The target is immunity protein 51 of a polymorphic toxin system from Aeromicrobium.

Target sequence: MTDAAPFRLWTGDDAPSLVLDCGGTPVDDLVLSRQTEPNGYFWEGVLTLLDPLLADSLELDSEADMFCAYGEISSLDRARVLLEPYVLEPERMASLLDRADAEGIDLDDLADPMPVGRPTLFSRLFRRHG

Starting antibody Fv, numbered sequentially along each chain: VH: QVQLVQSGAEVKKPGSSVKVSCKASGYPSIFHATHWVRQAPGQGLEWMGWIRMDNGDTQYNEKFKGRVTITADKSTSTAYMELSSLRSEDTAVYYCARTHSRERYWGQGTTVTVSS VL: DIQMTQSPSSLSASVGDRVTITCKASQNIWKNVAWYQQKPGKAPKSLISSASYLNSGVPSRFSGSGSGTDFTLTISSLQPEDFATYFCQQYFSKVWTFGQGTKVEIK

Co-folded model of the target and the binder:
Amino acid sequence: MTDAAPFRLWTGDDAPSLVLDCGGTPVDDLVLSRQTEPNGYFWEGVLTLLDPLLADSLELDSEADMFCAYGEISSLDRARVLLEPYVLEPERMASLLDRADAEGIDLDDLADPMPVGRPTLFSRLFRRHG
Amino acid sequence: QVQLVQSGAEVKKPGSSVKVSCKASGYPSIFHATHWVRQAPGQGLEWMGWIRMDNGDTQYNEKFKGRVTITADKSTSTAYMELSSLRSEDTAVYYCARTHSRERYWGQGTTVTVSS
Amino acid sequence: DIQMTQSPSSLSASVGDRVTITCKASQNIWKNVAWYQQKPGKAPKSLISSASYLNSGVPSRFSGSGSGTDFTLTISSLQPEDFATYFCQQYFSKVWTFGQGTKVEIK
Repeated sequence: MTDAAPFRLWTGDDAPSLVLDCGGTPVDDLVLSRQTEPNGYFWEGVLTLLDPLLADSLELDSEADMFCAYGEISSLDRARVLLEPYVLEPERMASLLDRADAEGIDLDDLADPMPVGRPTLFSRLFRRHG
Repeated sequence: QVQLVQSGAEVKKPGSSVKVSCKASGYPSIFHATHWVRQAPGQGLEWMGWIRMDNGDTQYNEKFKGRVTITADKSTSTAYMELSSLRSEDTAVYYCARTHSRERYWGQGTTVTVSS
Repeated sequence: DIQMTQSPSSLSASVGDRVTITCKASQNIWKNVAWYQQKPGKAPKSLISSASYLNSGVPSRFSGSGSGTDFTLTISSLQPEDFATYFCQQYFSKVWTFGQGTKVEIK
């Protein structure tokens, strides 16, 4: 279903896109009350937490007031279906935020790439377990 | 390859208007805002406003309200910034900028000189 | 508007020095900070996004850190080509604001 109120599925030219405009969702106040910003990067994090393989199959290109993803239309529709309940239903989002808190996950940077060319703290800690 | 290409330098008299263009190429999306930012000689960067090409929505820095108009032509992927009632303190380099792949991409800048 | 207060306004350093520039936001902006390098007559060049993400093509001697209100740009070993002015920027809102800049001069 491509006409769900929060998401738009765009099929222009060469780049099918899934778009959510941030800042007007039923869950915004809840997310803010949990010390988290409900911006495009937050929604990239939500997708990544819910289905990391699907998130990895898409090109995420959000900004502060917009979630945006490119990819195959079927994958974009799967992402829309997966995310839509969390945009619309505060109780579903509350449960996800409780899970993220329990696991120590910061949703607004879960999808952030690692710095290029640097060893991570994790990789440095495990290099010398001999 | 993502590019923002701006129109050339302008010399204007006080009280006139200037319109700067910013053409985007290599961008797959019309949903990202195009921002306008200026920099007076020896000064910092000052945000002027933004437009989204998909719906024409704009927001302006209140400092410029009534003098700045931002428009877009979706068919040419071009945004425009018009500043009216020019003053000498409007002498600056004017930039457009957009987010793509978590980075901000900037046009090359358009020098506007306002002199009597 | 969200204020970005940058320090120092200028510094002089030698090739090989570690350089640190700080930026403070007037409110919580989470990680919504970018850092730029600007050379005379050129547009700003994007270095860092999301407080700590090193942008494509940027040398690994540049790094960023921080969240909330306090942010830092670090150049681990200053090179002659790093002579420039550096700006922080918040994009927590679409009303962008910038630090006043830090001019880095090579001794």

All structures and binding outcomes here are computed predictions rather than measurements.

## Step 1: light-chain Y53W

For binding to the target, light-chain Y53W is predicted to be neutral. The tyrosine rests on target P113, whereas the tryptophan lies against target D109 and D112. Light-chain K31 gains a salt bridge to target D106 but stops packing on D109, and light-chain Y91 leaves target Y41. These exchanges appear to cancel, and the starting design remains the reference.

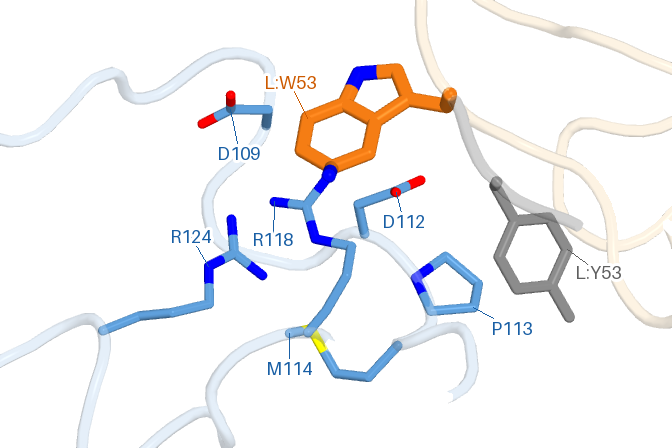
Light-chain Y53W, with the old side chain in gray, the new one in orange and target residues, including D109, D112 and P113, in blue. In every panel, a dashed line is a polar contact in that particular model; the text counts only contacts that most of the models share.

## Step 2: heavy-chain D54Y

Heavy-chain D54Y is a predicted gain for binding. The aspartate forms a salt bridge with target R8, and the tyrosine packs against that arginine instead. An aromatic ring can cover the flat face of an arginine at a lower desolvation cost than a carboxylate. This may outweigh the losses elsewhere, which include heavy-chain F31 packing on R8 and the backbone hydrogen bond from heavy-chain A33 to target E63. The variant becomes the reference.

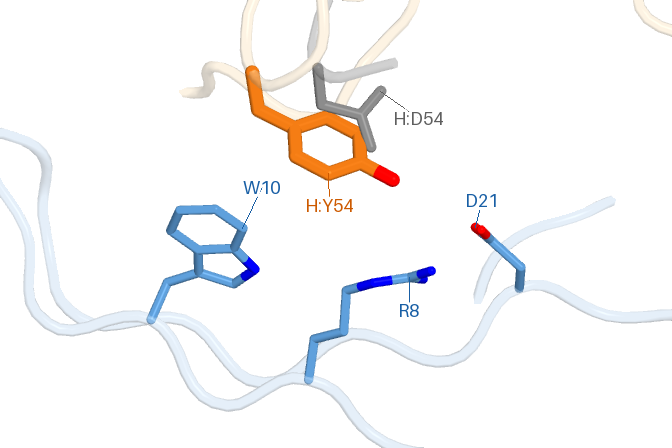
Heavy-chain D54Y beside target R8, W10 and D21.

## Step 3: heavy-chain R102G/light-chain Y53I

For the heavy-chain R102G/light-chain Y53I variant, predicted affinity falls relative to the reference. R102 pairs with target E44 and lies against target Y41 and D112, while glycine offers only a backbone hydrogen bond to target D61. The isoleucine merely grazes target M114, where the tyrosine packs, and the binder shifts position. Losing a positive charge on this acidic surface is a plausible cause, although neither substitution is tested alone. Both are dropped.

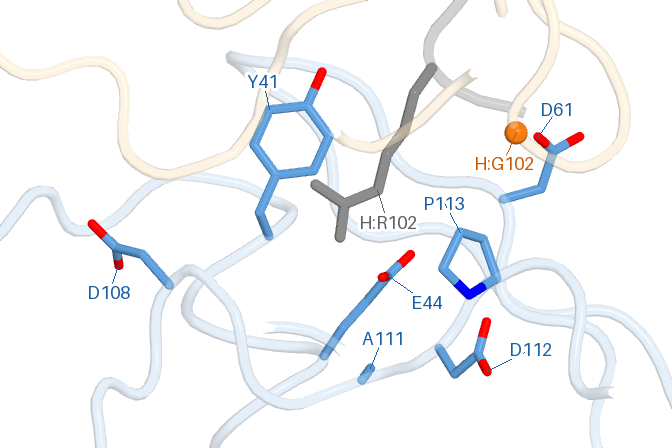
Heavy-chain R102G with target residues including Y41, E44, D61 and D112.

## Step 4: heavy-chain I30L/light-chain N32M

If heavy-chain I30L/light-chain N32M is made, the binder is expected to bind far worse. In the reference, I30 touches target D14 and N32 hydrogen-bonds to target E37. The variant cannot be placed reliably on the target, so its contacts offer no explanation and neither substitution can be singled out. The reference stands.

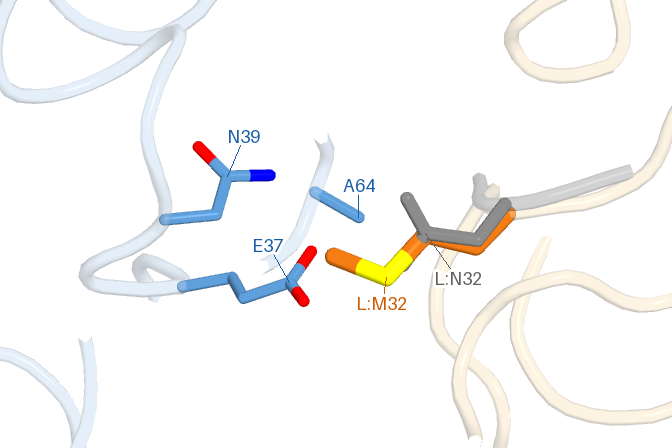
Light-chain N32M, laid onto the reference pose, near target E37, N39 and A64.

## Step 5: heavy-chain A33Y/light-chain N32D

The binder is changed by heavy-chain A33Y/light-chain N32D, and modelled binding is enhanced. Where the alanine only brushes target E63, the tyrosine hydrogen-bonds to it through its backbone. In the same loop, heavy-chain P28 and S29 regain contact with target Y70, and F31 with target R8.

The light-chain aspartate replaces a hydrogen bond to target E37 with a close approach of like charges, and light-chain K94 loses its salt bridge to target D65. Better seating of CDR-H1 may outweigh these costs, but the contributions are not separated. Both substitutions enter the reference.

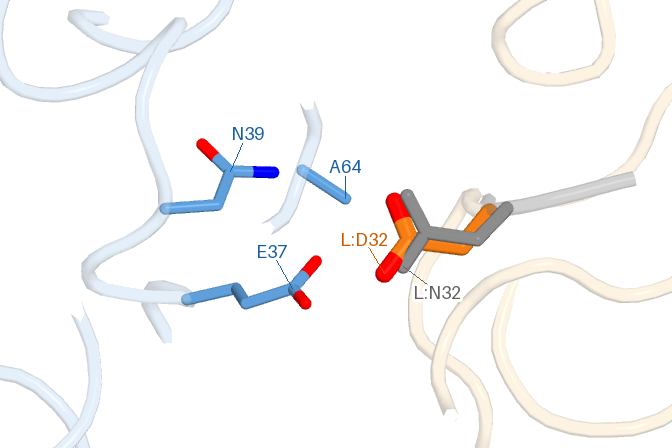
Light-chain N32D beside target E37, N39 and A64.

## Step 6: heavy-chain I30V

Predicted binding under heavy-chain I30V is preserved. Valine rests on target W10 as isoleucine does, suggesting that the extra carbon adds little. Light-chain K31 loses a salt bridge to target D106 without evident cost. The reference keeps isoleucine.

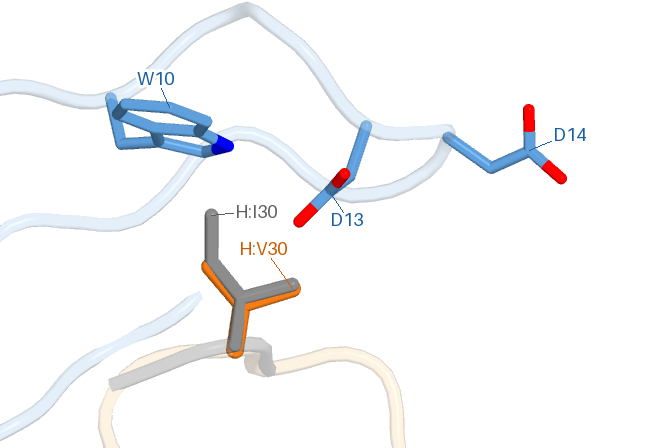
Heavy-chain I30V beside target W10, D13 and D14.

## Step 7: heavy-chain I30P

Heavy-chain I30P is computed to be neutral for binding. Proline keeps the contact with target W10, and the loop apparently tolerates its more restricted backbone. The substitution is not retained.

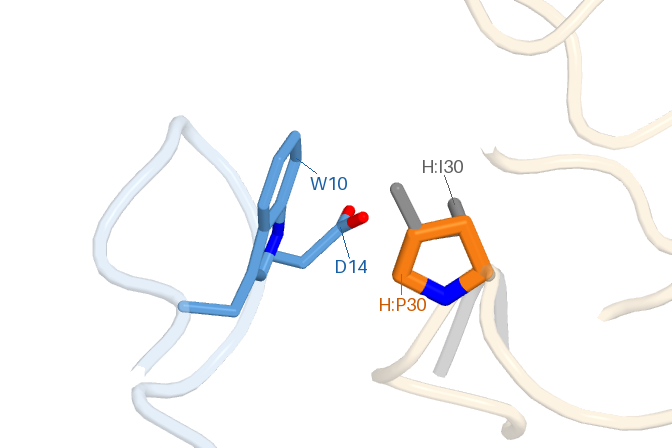
Heavy-chain I30P beside target W10 and D14.

## Step 8: heavy-chain H32R

Heavy-chain H32R is a large loss for predicted binding. The histidine hydrogen-bonds to the backbone of target D61 and fits against target E63, M66 and C68. Arginine keeps that bond and adds salt bridges to D61 and E63 and a hydrogen bond to target Y70, but gives up the packing on E63, M66 and C68. Heavy-chain Y33 also loses its backbone bond to E63, and heavy-chain P28 leaves Y70. A compact fit seems to matter more here than charge pairing, and the reference keeps histidine.

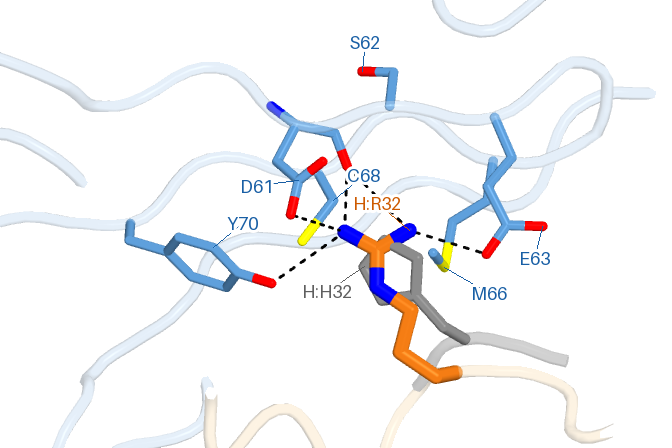
Heavy-chain H32R with target residues including D61, E63, M66, C68 and Y70.

## Step 9: heavy-chain P28A/Y33E

For the heavy-chain P28A/Y33E variant, modelled affinity falls steeply. In the reference, P28 sits on target Y70 and the Y33 backbone bonds to target E63. No dependable bound structure emerges for the variant. Glutamate may repel E63 and alanine may loosen the loop, but both ideas are conjecture. The pair is discarded.

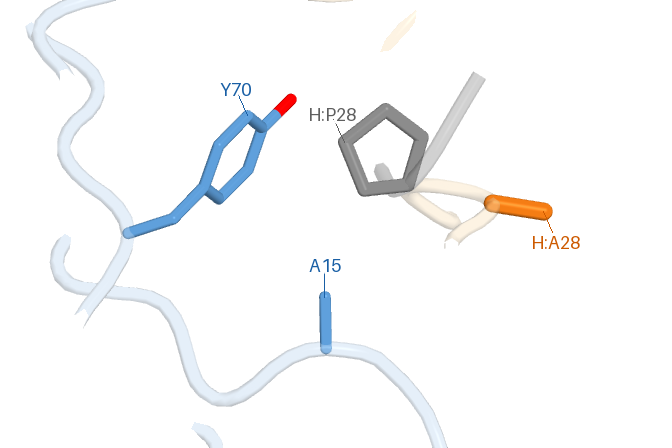
Heavy-chain P28A near target A15 and Y70.

## Step 10: heavy-chain F31L/light-chain D32S

With heavy-chain F31L/light-chain D32S, the binder is predicted to bind worse. The phenylalanine spans target R8, W10, V19 and M66, whereas leucine reaches only W10, and heavy-chain P28 and S29 come off target Y70. Serine replaces the like-charge approach to target E37 with a hydrogen bond, and some new packing appears elsewhere. Because those changes look favorable, loss of the aromatic ring is the likelier cause, though it is not isolated. Neither substitution is kept.

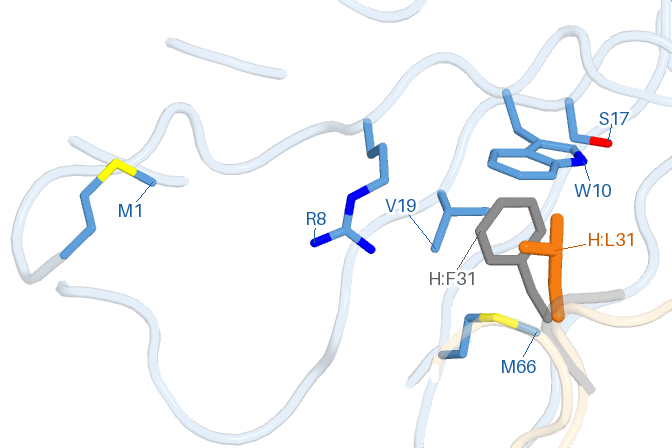
Heavy-chain F31L with target residues including R8, W10, V19 and M66.

## Step 11: light-chain Y53R

The binder is changed by light-chain Y53R, and computed binding is enhanced. The tyrosine's contact with target P113 gives way to packing and a salt bridge with target D112, with no other contacts altered. Tryptophan also reaches D112 in step 1 without benefit, which suggests that the positive charge supplies the gain. This variant becomes the reference.

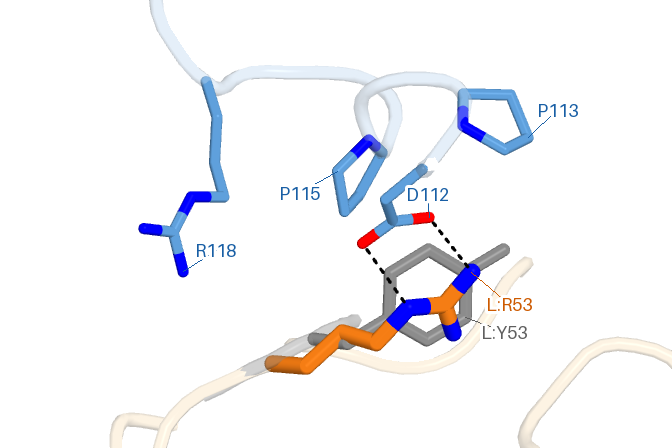
Light-chain Y53R beside target D112, P113, P115 and R118.

## Step 12: heavy-chain H32S/Y33N

Predicted binding under heavy-chain H32S/Y33N is impaired. Serine scarcely reaches target E63 and lacks the histidine's hydrogen bond to target D61 and its packing on target M66 and C68. Asparagine retains the backbone bond to E63, and new contacts from heavy-chain R52 to target D65 and M66 do not compensate. Together with step 8, this points to loss of the histidine's fit, although Y33N may contribute. The reference is unchanged.

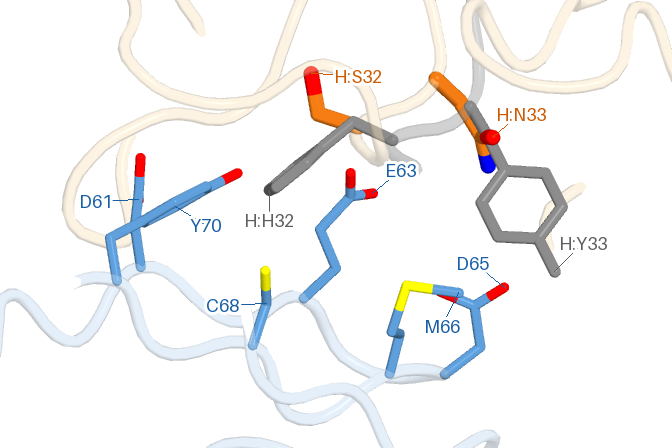
Heavy-chain H32S/Y33N with target residues including D61, E63, M66 and C68.

## Step 13: heavy-chain Y27K

For binding to the target, heavy-chain Y27K is expected to be neutral. Both side chains lie against target E59, and lysine adds a salt bridge to it. The cost of desolvating and ordering a flexible lysine may offset that attraction. Tyrosine stays in the reference.

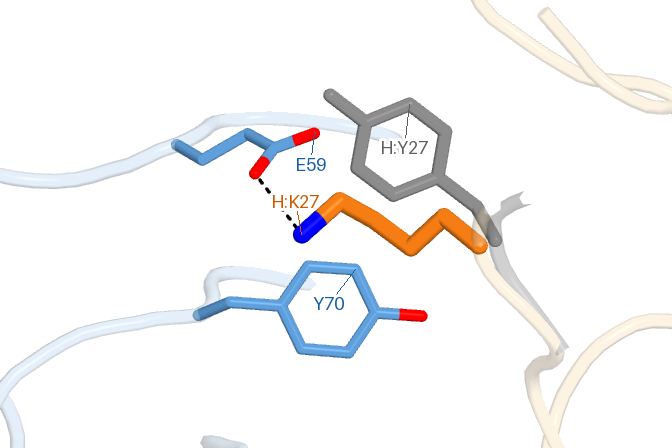
Heavy-chain Y27K beside target E59 and Y70.

## Step 14: heavy-chain I30K

Heavy-chain I30K is modelled as binding-neutral. Lysine maintains the packing on target W10 and adds a salt bridge to target D13 with no clear benefit. As with valine and proline, a modest aliphatic contact appears sufficient. The substitution is not carried forward.

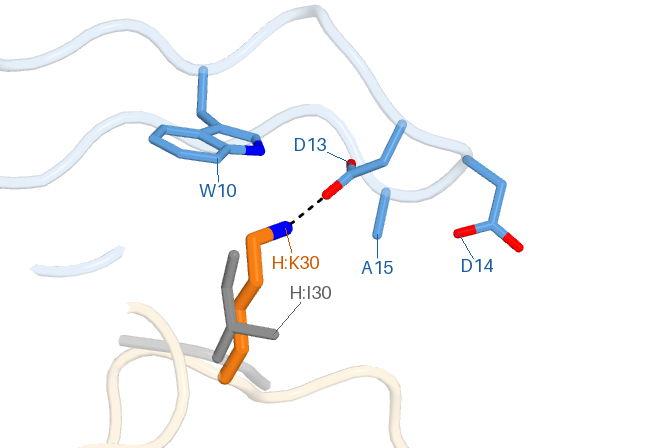
Heavy-chain I30K beside target W10, D13, D14 and A15.

## Resulting design and target preferences

The best design is the reference from step 11, carrying heavy-chain A33Y/D54Y and light-chain N32D/Y53R. It is predicted to bind far better than the starting design, and its interface is modelled with confidence.

Final sequence: VH: QVQLVQSGAEVKKPGSSVKVSCKASGYPSIFHYTHWVRQAPGQGLEWMGWIRMYNGDTQYNEKFKGRVTITADKSTSTAYMELSSLRSEDTAVYYCARTHSRERYWGQGTTVTVSS VL: DIQMTQSPSSLSASVGDRVTITCKASQNIWKDVAWYQQKPGKAPKSLISSASRLNSGVPSRFSGSGSGTDFTLTISSLQPEDFATYFCQQYFSKVWTFGQGTKVEIK

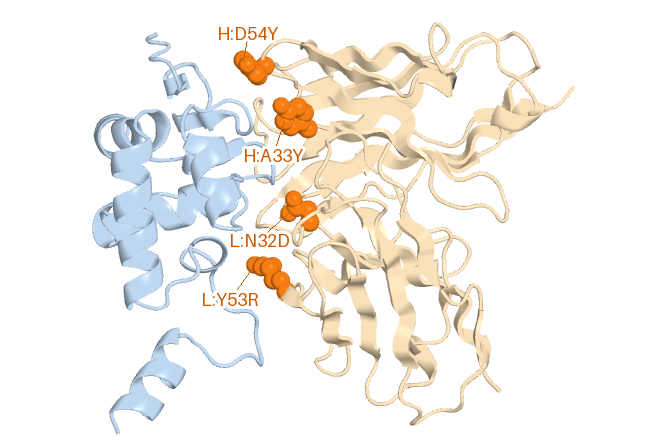
The final complex, with the target in pale blue, the binder in pale orange and the side chains that differ from the start as orange spheres.

The predictions favor an interface built around CDR-H1. Heavy-chain F31 spreads an aromatic ring over target R8, W10, S17, V19 and M66, while heavy-chain H32 fits among target D61, E63, M66 and C68. The heavy-chain Y33 backbone bonds to E63, though the support for this tyrosine is shared with light-chain D32. At heavy-chain position 54, tyrosine against target R8 is preferred to aspartate.

Positive charge is favored at particular sites: light-chain R53 against target D112 and, on less direct evidence, heavy-chain R102 against target E44. Added salt bridges at heavy-chain positions 27 and 30 bring no predicted gain, and position 30 accepts isoleucine, valine, proline or lysine.

The clearest change to avoid is arginine at heavy-chain position 32, despite the acidic target residues around it. The predictions also disfavor variants that shrink heavy-chain F31, H32 or R102, although each carries a second substitution. They strongly disfavor the pairs heavy-chain P28A/Y33E and heavy-chain I30L/light-chain N32M.